A review of minibinder variants against a resolvase helix-turn-helix domain

The target was the helix-turn-helix domain of a bacterial resolvase family protein: MASYTEDQLVRAIELYKDKANNGMRLRDILKETNVPSSALYSTIREQEVELQGKTKVTEYPNLEKALELYADRGSNGLTVNSIASKYGIPTSRLYLEIDIRGIKPRMKGRKYTEKDVHRAVDLYINRPTNGLKVKDILAQTSVTQTALYGELNRRGIVSIDKNKEQKDLNSLMRRKGNLDKAVELFIHKDTYGLTVTKILKIAKVSTTTLYGELRKRGYKID

The starting design was a helical minibinder of 84 residues: SFERRLARRILRNNGGDKDEARRRLESLLEAFERMSASAAFRAFMRLLNPELTEADVAGYPGTRKELDETLDGFEDALFAVLAQ

Here is the predicted structure of the unmutated complex.
């Protein structure tokens, strides 16, 4: 495989042991001696040679603050470069930390992150087990209904558990007269995912009757 | 440590194959001698996270010095992980 001598390997080990003093990068040692890296690290492991090189990670006390500014970029408009400069963090380090930690900025004006949306989706999928209503999920995660249903749609998940919705609608219809039912369904139609046509069928009222009652109660008509 | 986290991520991205992770890093570091600092950084970021697009990293403004210092610490950390 590699055409190197024992003398070359001995020299590579000597250069590696003195790395802190000779200023050579690992790649410089390998080029100088023409030894494959695999031979060098195997020998270092076998001979238990003390590992050399940068042993202390430079710490940046304001790194967490910088990451919070990055997460809030949708609102503050700051660039990664300006955030890095503000806290004296190398721009490359900040990009790497952002990527390693998987940080995504919140959208402008938002109080929730992408992780919150994913948590909301998990709660939604497990509604038969956890008993939460969509309203409860939105309150716990601080996400908007649009964000939740947008993510459900992107994943190809049916946006609403139709069995639970039907049970909730049946309960409502049992306790109200047809016209009151129609008005209640109309007021909340976006929440239930209902069209006016479906509302008329469910509540068994005419278009004229529903819109007449909505006008009487002071609601605006679609 | 930060550099060790980066090194373990590259190893994980290569299925735990130490030889492949080493070969890819060595190939990339050698190529960096011929690249601009921004091109080298974009290649390094995509090694760490293959899902990144060119647009995701297009704005990197770092210097050659900043890049080289970051990569040297990372190279040592990966070598230490591989030597274990």
């Amino acid at each position: 495989m590699a055409s190197y001598t024992e003398d070359q390997l001995v020299r590579a080990i000597e250069l590696y042991k003195d790395k802190a003093n000779n200023g050579m990068r690992l790649r410089d040692i390998l080029k100088e001696t023409n030894v494959p890296s695999s031979a060098l690290y195997s020998t270092i492991r076998e001979q238990e040679v003390e590992l050399q090189g940068k042993t202390k990670v430079t710490e940046y006390p304001n790194l967490e603050k910088a990451l919070e500014l990055y997460a809030d970029r949708g609102s503050n408009g700051l660039t990664v470069n300006s955030i890095a400069s503000k806290y004296g963090i190398p721009t490359s380090r900040l990009y790497l930390e952002i990527d390693i930690r998987g940080i995504k900025p919140r959208m402008k004006g938002r109080k929730y992150t992408e992780k919150d949306v994913h948590r909301a989706v998990d709660l939604y999928i497990n509604r038969p087990t956890n008993g939460l209503k969509v309203k409860d999920i939105l309150a716990q995660t601080s996400v908007t209904q649009t964000a939740l249903y947008g993510e459900l749609n992107r994943r190809g998940i049916v946006s609403i558990d139709k069995n639970k919705e039907q049970k909730d609608l049946n309960s409502l219809m049992r306790r109200k007269g047809n016209l009151d039912k129609a008005v209640e369904l109309f007021i909340h139609k976006d929440t239930y995912g209902l069209t006016v046509t479906k509302i008329l069928k469910i509540a068994k009222v005419s278009t004229t009757t529903l819109y007449g009652e909505l006008r009487k109660r002071g609601y605006k008509i679609d | 440590s930060f550099e060790r986290r980066l090194a373990r991520r590259i190893l994980r991205n290569n299925g735990g194959d130490k030889d492949e992770a080493r070969r890819r890093l060595e190939s990339l570091l050698e190529a960096f001698e011929r690249m601009s600092a921004s091109a080298a950084f974009r290649a390094f970021m995509r090694l760490l996270n293959p899902e990144l697009t060119e647009a995701d990293v297009a704005g990197y403004p770092g210097t050659r010095k900043e890049l080289d210092e970051t990569l040297d610490g990372f190279e040592d950390a990966l070598f230490a992980v591989l030597a274990q």

The site on the target spanned two mostly helical patches. One included Leu26, Tyr41 and Ile44, along with the basic Lys19 and Arg27. The other ran from Pro90 to Ile100.

All structures and outcomes here are model predictions, untested by experiment. Each round changed the parent, meaning the best design so far. Changed residues belong to the binder, and the partners they touched belong to the target.

Round 1. Alanine went in place of Asp76, a helix 4 residue that formed a salt bridge with target Lys19, touched Gly53 and hydrogen-bonded to the Lys54 backbone. The variant was inferior by the score. It could not be placed reliably on the target, plausibly because alanine can make neither polar link.

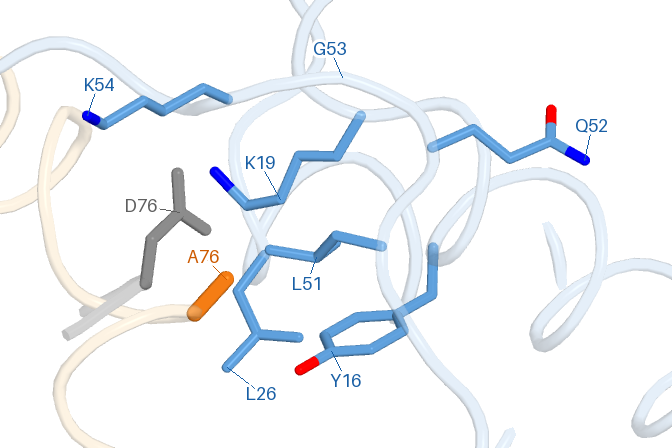
Alanine (orange) in place of binder Asp76 (gray), with target Lys19, Gly53 and Lys54 (blue). Each close-up shows one of several predicted models, with close polar atoms joined by dashes; the text counts only contacts that most of the models share.

Round 2. This round put valine in place of Met45 and leucine in place of Glu66. Met45, in helix 3, lay against target Leu96 and Asp99, while Glu66, in helix 4, touched Pro90 and hydrogen-bonded to Thr91 and Ser92. The pair was predicted to diminish binding, and no dependable complex emerged. Leucine lacks glutamate's side-chain hydrogen bonds, but either change could have been responsible.

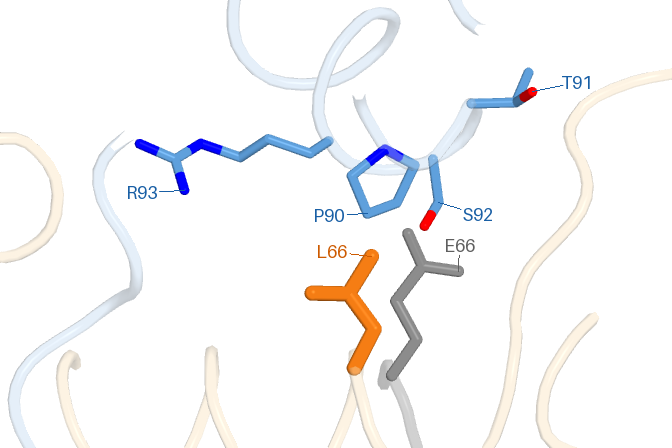
Leucine in place of binder Glu66, with target Pro90, Thr91 and Ser92.

Round 3. Valine in place of Tyr60 came with glutamate in place of Asp72. From a loop, Tyr60 covered target Thr91, Ser92 and Tyr95; Asp72, in helix 4, touched Arg25 and paired with Arg27. By the score, the result was inferior. Its placement was uncertain, and the effects of the lost ring and the longer acid could not be separated.

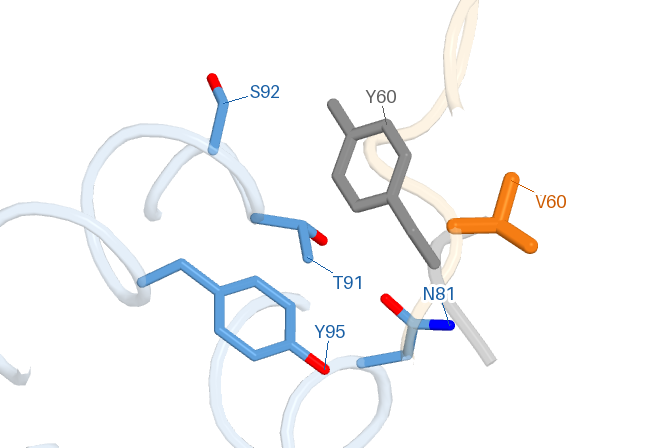
Valine in place of binder Tyr60, with target Thr91, Ser92 and Tyr95.

Round 4. Tyrosine was tried in place of Phe79, which reached from helix 4 into a pocket of target Tyr16, Leu26, Leu40, Tyr41 and Ile44. Predicted binding diminished, and the binder had no clear position. The added hydroxyl may have been costly to bury among largely nonpolar groups.

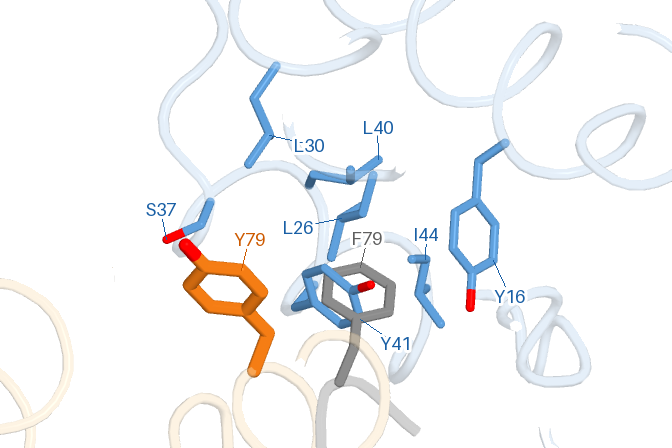
Tyrosine in place of binder Phe79, with target Tyr16, Leu26 and Tyr41.

Round 5. In helix 1, tryptophan went in place of Phe2, which rested on target Val57, Arg93, Leu96 and Glu97. This design was inferior to the parent by the score. No trustworthy arrangement was found, perhaps because the larger ring did not fit.

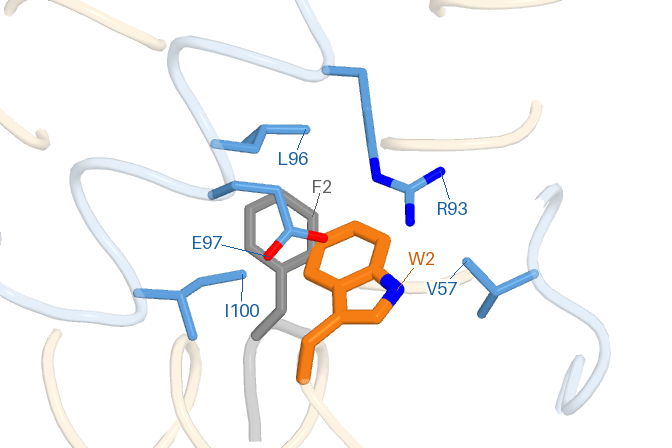
Tryptophan in place of binder Phe2, with target Val57, Arg93 and Leu96.

Round 6. Leucine in place of Phe2 altered the side chain facing those same four target residues. The score was essentially unchanged, and the parent stayed. Leucine touched only Val57 and Arg93, with gains and losses elsewhere, suggesting that the ring was dispensable.

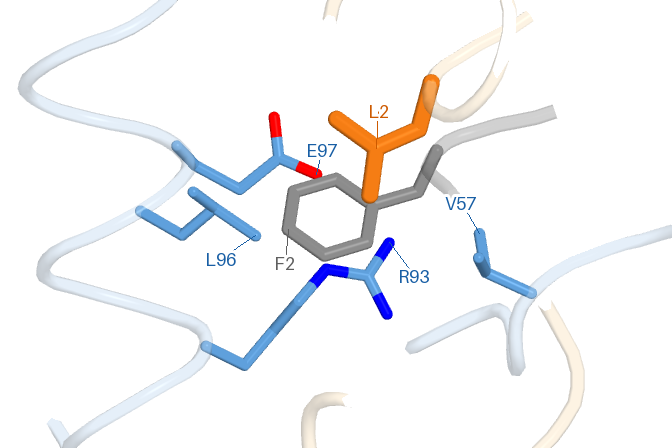
Leucine in place of binder Phe2, with target Val57 and Arg93.

Round 7. Glutamate went in place of Asp76, the partner of target Lys19 and the Lys54 backbone. The change was predicted to diminish binding and left the complex poorly defined. Since alanine had also fared worse, the position probably needed aspartate's short reach as well as its charge.

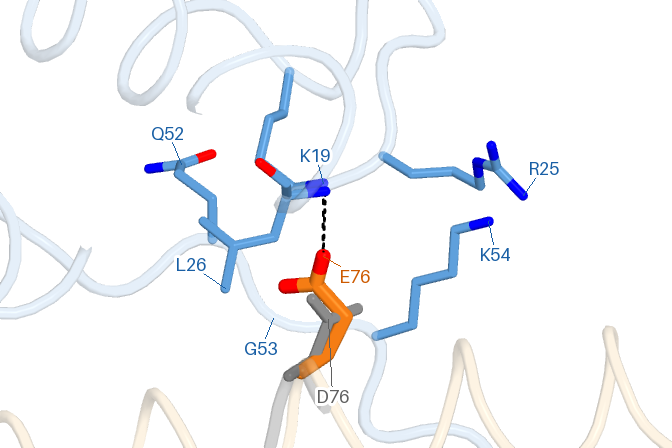
Glutamate in place of binder Asp76, with target Lys19 and Lys54.

Round 8. Methionine was put in place of Phe79, the ring in the pocket around target Leu26 and Tyr41. The variant was about level by the score and was not kept. Methionine touched only those two residues, while binder Arg9 and Phe74 gained contacts and binder Arg5 lost a salt bridge. A flexible nonpolar chain was apparently an adequate substitute.

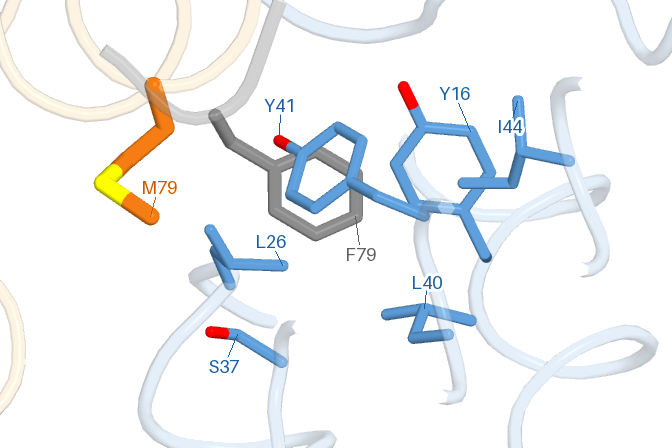
Methionine in place of binder Phe79, with target Leu26 and Tyr41.

Round 9. Helix 2 received glutamate in place of Leu29, which leaned on target Arg27. Predicted binding hardly moved, so the parent remained. The binder sat differently, with Glu29 touching Pro90 and hydrogen-bonding to Ser92, so the result said little about the original contact.

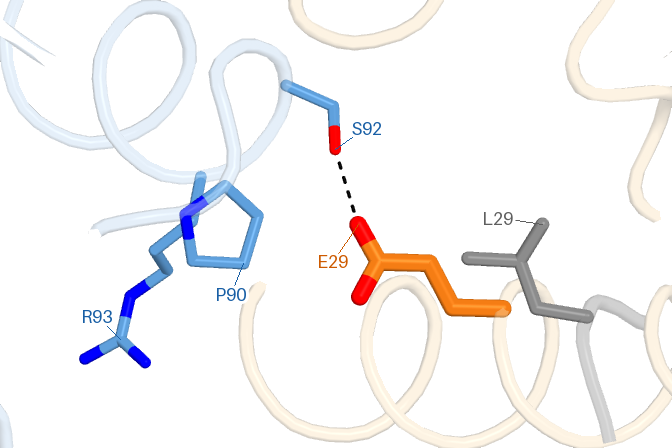
Glutamate in place of binder Leu29, with target Pro90 and Ser92 and the parent overlaid on the new pose.

Round 10. Tyrosine in place of Arg22 was combined with glutamate in place of Pro61. Arg22, in helix 2, hydrogen-bonded to target Ser37 and touched Ser38; the loop residue Pro61 met Asn81 and Thr91. The design was superior by the score and became the parent. Tyr22 lay against Leu26, Leu30 and Ser37, Glu61 hydrogen-bonded to Asn81, and binder Lys18 reached Tyr41. Covering the leucines may have helped, though neither change was tested alone.

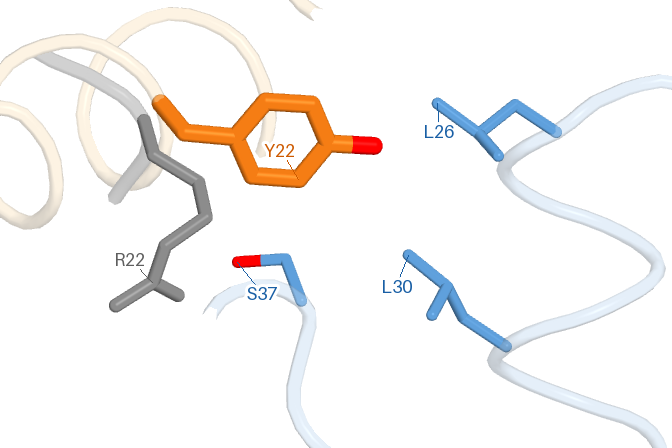
Tyrosine in place of binder Arg22, with target Leu26, Leu30 and Ser37 and the parent overlaid on the new pose.

Round 11. Phenylalanine went in place of Met35, a loop residue with no lasting target contact. The change was predicted to diminish binding. Phenylalanine found no steady partner either, yet the binder was repositioned; the contacts did not explain why.

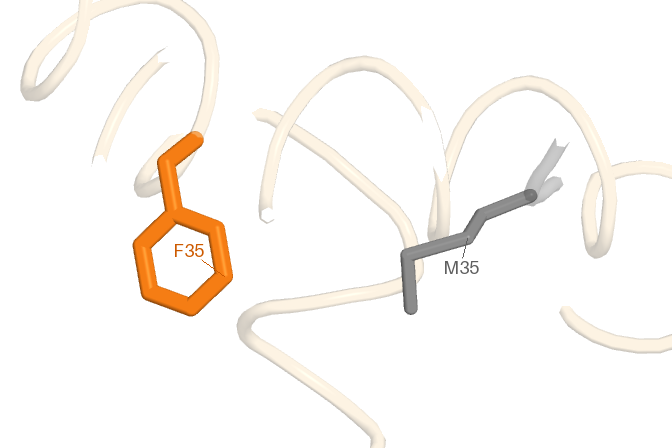
Phenylalanine in place of binder Met35, with the parent overlaid on the new pose.

Round 12. Valine was tried in place of Phe2, which in this parent touched target Val57, Arg93, Leu96, Glu97 and Ile100. It was predicted to boost binding and was carried forward. Valine retained Leu96, Glu97 and Ile100, binder Glu33 paired with Arg25, and binder Arg5 no longer sat near the like-charged Arg101. A compact nonpolar group may have let helix 1 settle more comfortably.

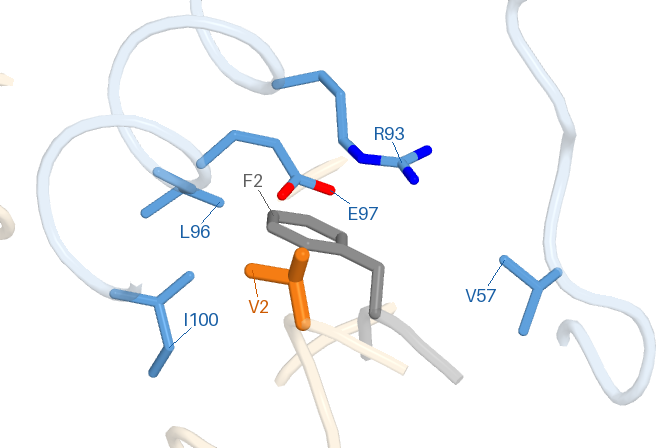
Valine in place of binder Phe2, with target Leu96, Glu97 and Ile100.

Round 13. Tyrosine went in place of Met45, then in contact with target Tyr95, Leu96 and Asp99. The variant was far inferior by the score. Tyrosine kept all three neighbours, but binder Val2, Leu6 and Glu61 each lost a contact, as though the rigid ring had wedged the surfaces apart.

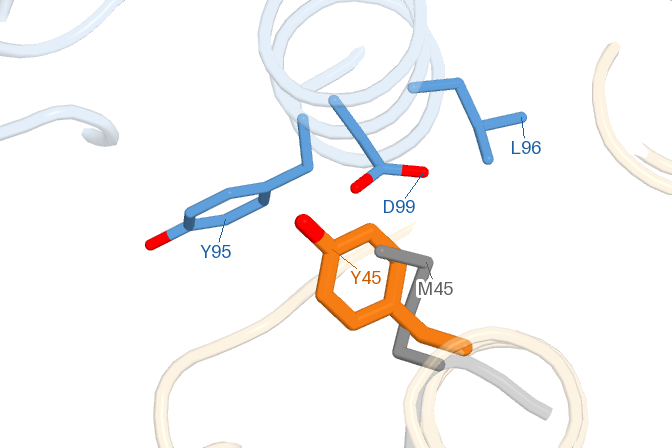
Tyrosine in place of binder Met45, with target Tyr95, Leu96 and Asp99.

Round 14. Helix 1 received histidine in place of Ile10, which had no consistent target contact. This was predicted to boost binding greatly, and the variant became the parent. His10 also lacked a steady partner, but binder Arg9 gained contact with Ile100, Glu66 with Ser92, and Ala58 with Tyr95 through a backbone hydrogen bond. The salt bridge from binder Glu33 was lost. The benefit was presumably indirect, and its cause remained unclear.

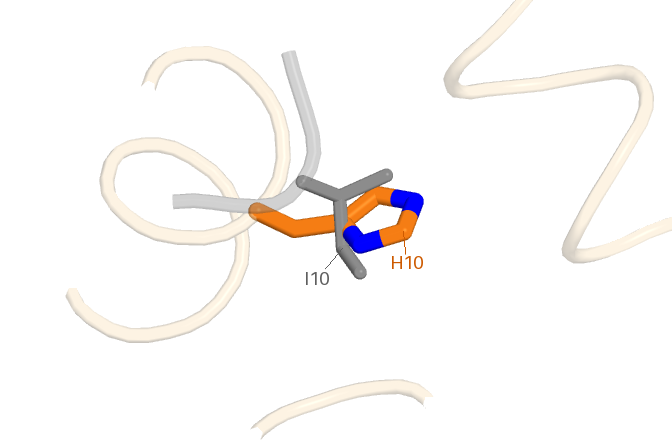
Histidine in place of binder Ile10.

Round 15. Lysine was put in place of Phe79, still nestled among target Tyr16, Leu26, Leu40, Tyr41 and Ile44. Predicted binding diminished sharply, with no reliable placement. Alongside the methionine and tyrosine results, this suggested a pocket that disfavored polar groups, especially a positive charge.

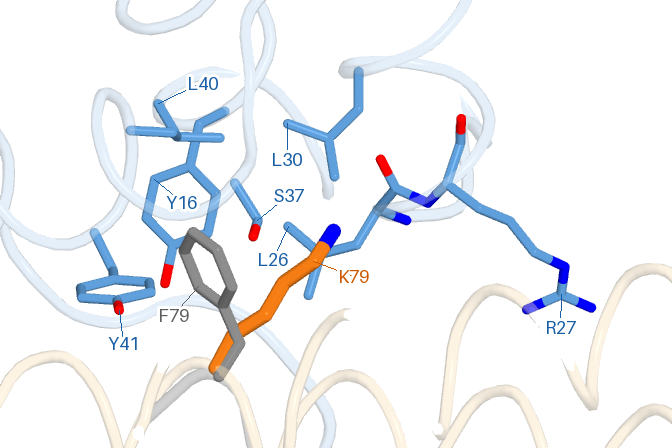
Lysine in place of binder Phe79, overlaid on the parent's pose, with target Leu26, Leu40 and Tyr41.

Round 16. Arginine went in place of Val2, which now touched target Arg93, Leu96, Glu97 and Ile100. By the score, it was inferior. Arginine formed a salt bridge with Glu97 and kept Ile100, but gave up Leu96 and approached the positive Arg93. Repulsion and lost packing probably outweighed the new pairing.

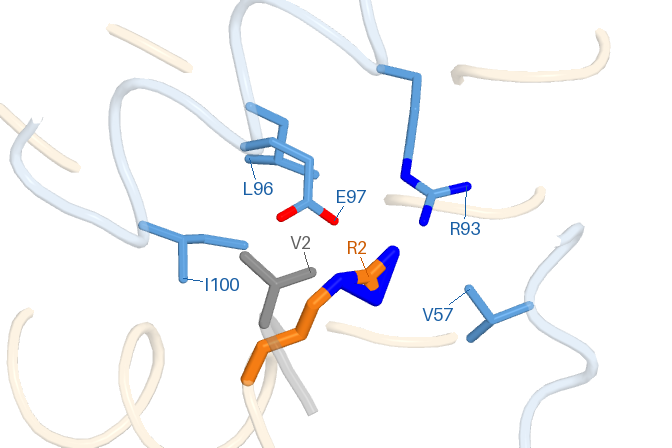
Arginine in place of binder Val2, with target Arg93, Glu97 and Ile100.

Round 17. Asparagine was tried in place of Tyr60, whose ring lay across target Thr91, Ser92 and Tyr95. The change was predicted to diminish binding. Asparagine only grazed Asn81, Thr91 and Tyr95, and binder Met45, Asn49 and Ala58 lost contacts. The large ring likely helped hold this region against the target.

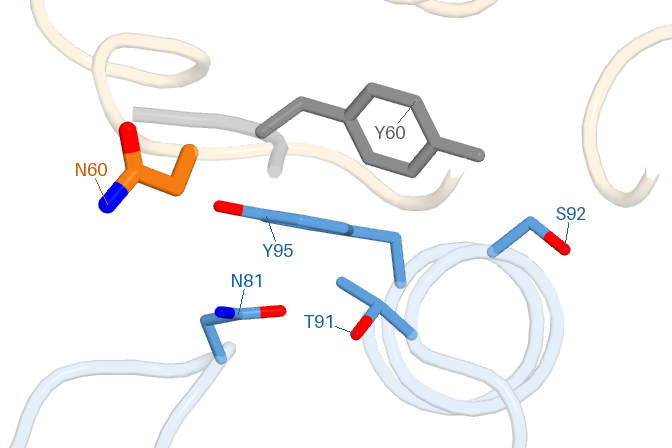
Asparagine in place of binder Tyr60, with target Asn81, Thr91 and Tyr95.

The best design was that of round 14, far superior to the start by the score and with a confidently predicted interface. It carried Val2, His10, Tyr22 and Glu61.

Its sequence was: SVERRLARRHLRNNGGDKDEAYRRLESLLEAFERMSASAAFRAFMRLLNPELTEADVAGYEGTRKELDETLDGFEDALFAVLAQ

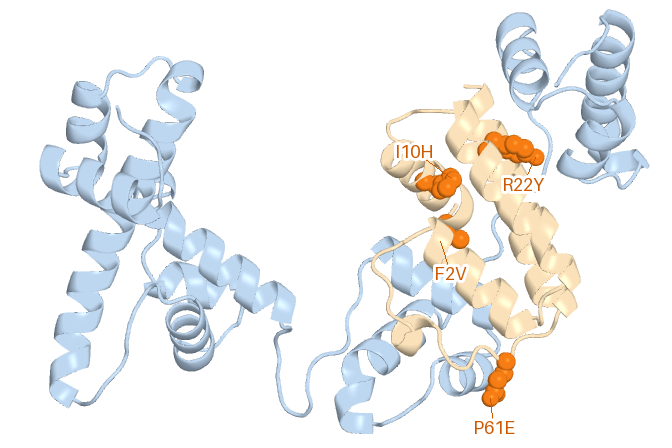
The final complex, with the target pale blue, the binder pale orange and side chains that differ from the start as orange spheres.

The predictions favored a binder that engaged both patches. At the first, they favored nonpolar phenylalanine at binder position 79, with methionine about equal, and a short acid at 76 facing target Lys19. Binder Asp72 and Glu75 paired with target Arg27, though neither was tested alone. At the second patch, the preferences were compact valine at binder position 2, flexible methionine at 45 and tyrosine at 60, around target Tyr95 and Leu96. Binder Glu66 supplied hydrogen bonds there, but its contribution was not isolated. Binder Tyr22 and Glu61 were supported only as a pair, while His10 was strongly favored without any steady target contact. The predictions argued against tyrosine or lysine at binder position 79, removing or lengthening the acid at 76, tryptophan or arginine at 2, tyrosine at 45, asparagine at 60 and phenylalanine at 35.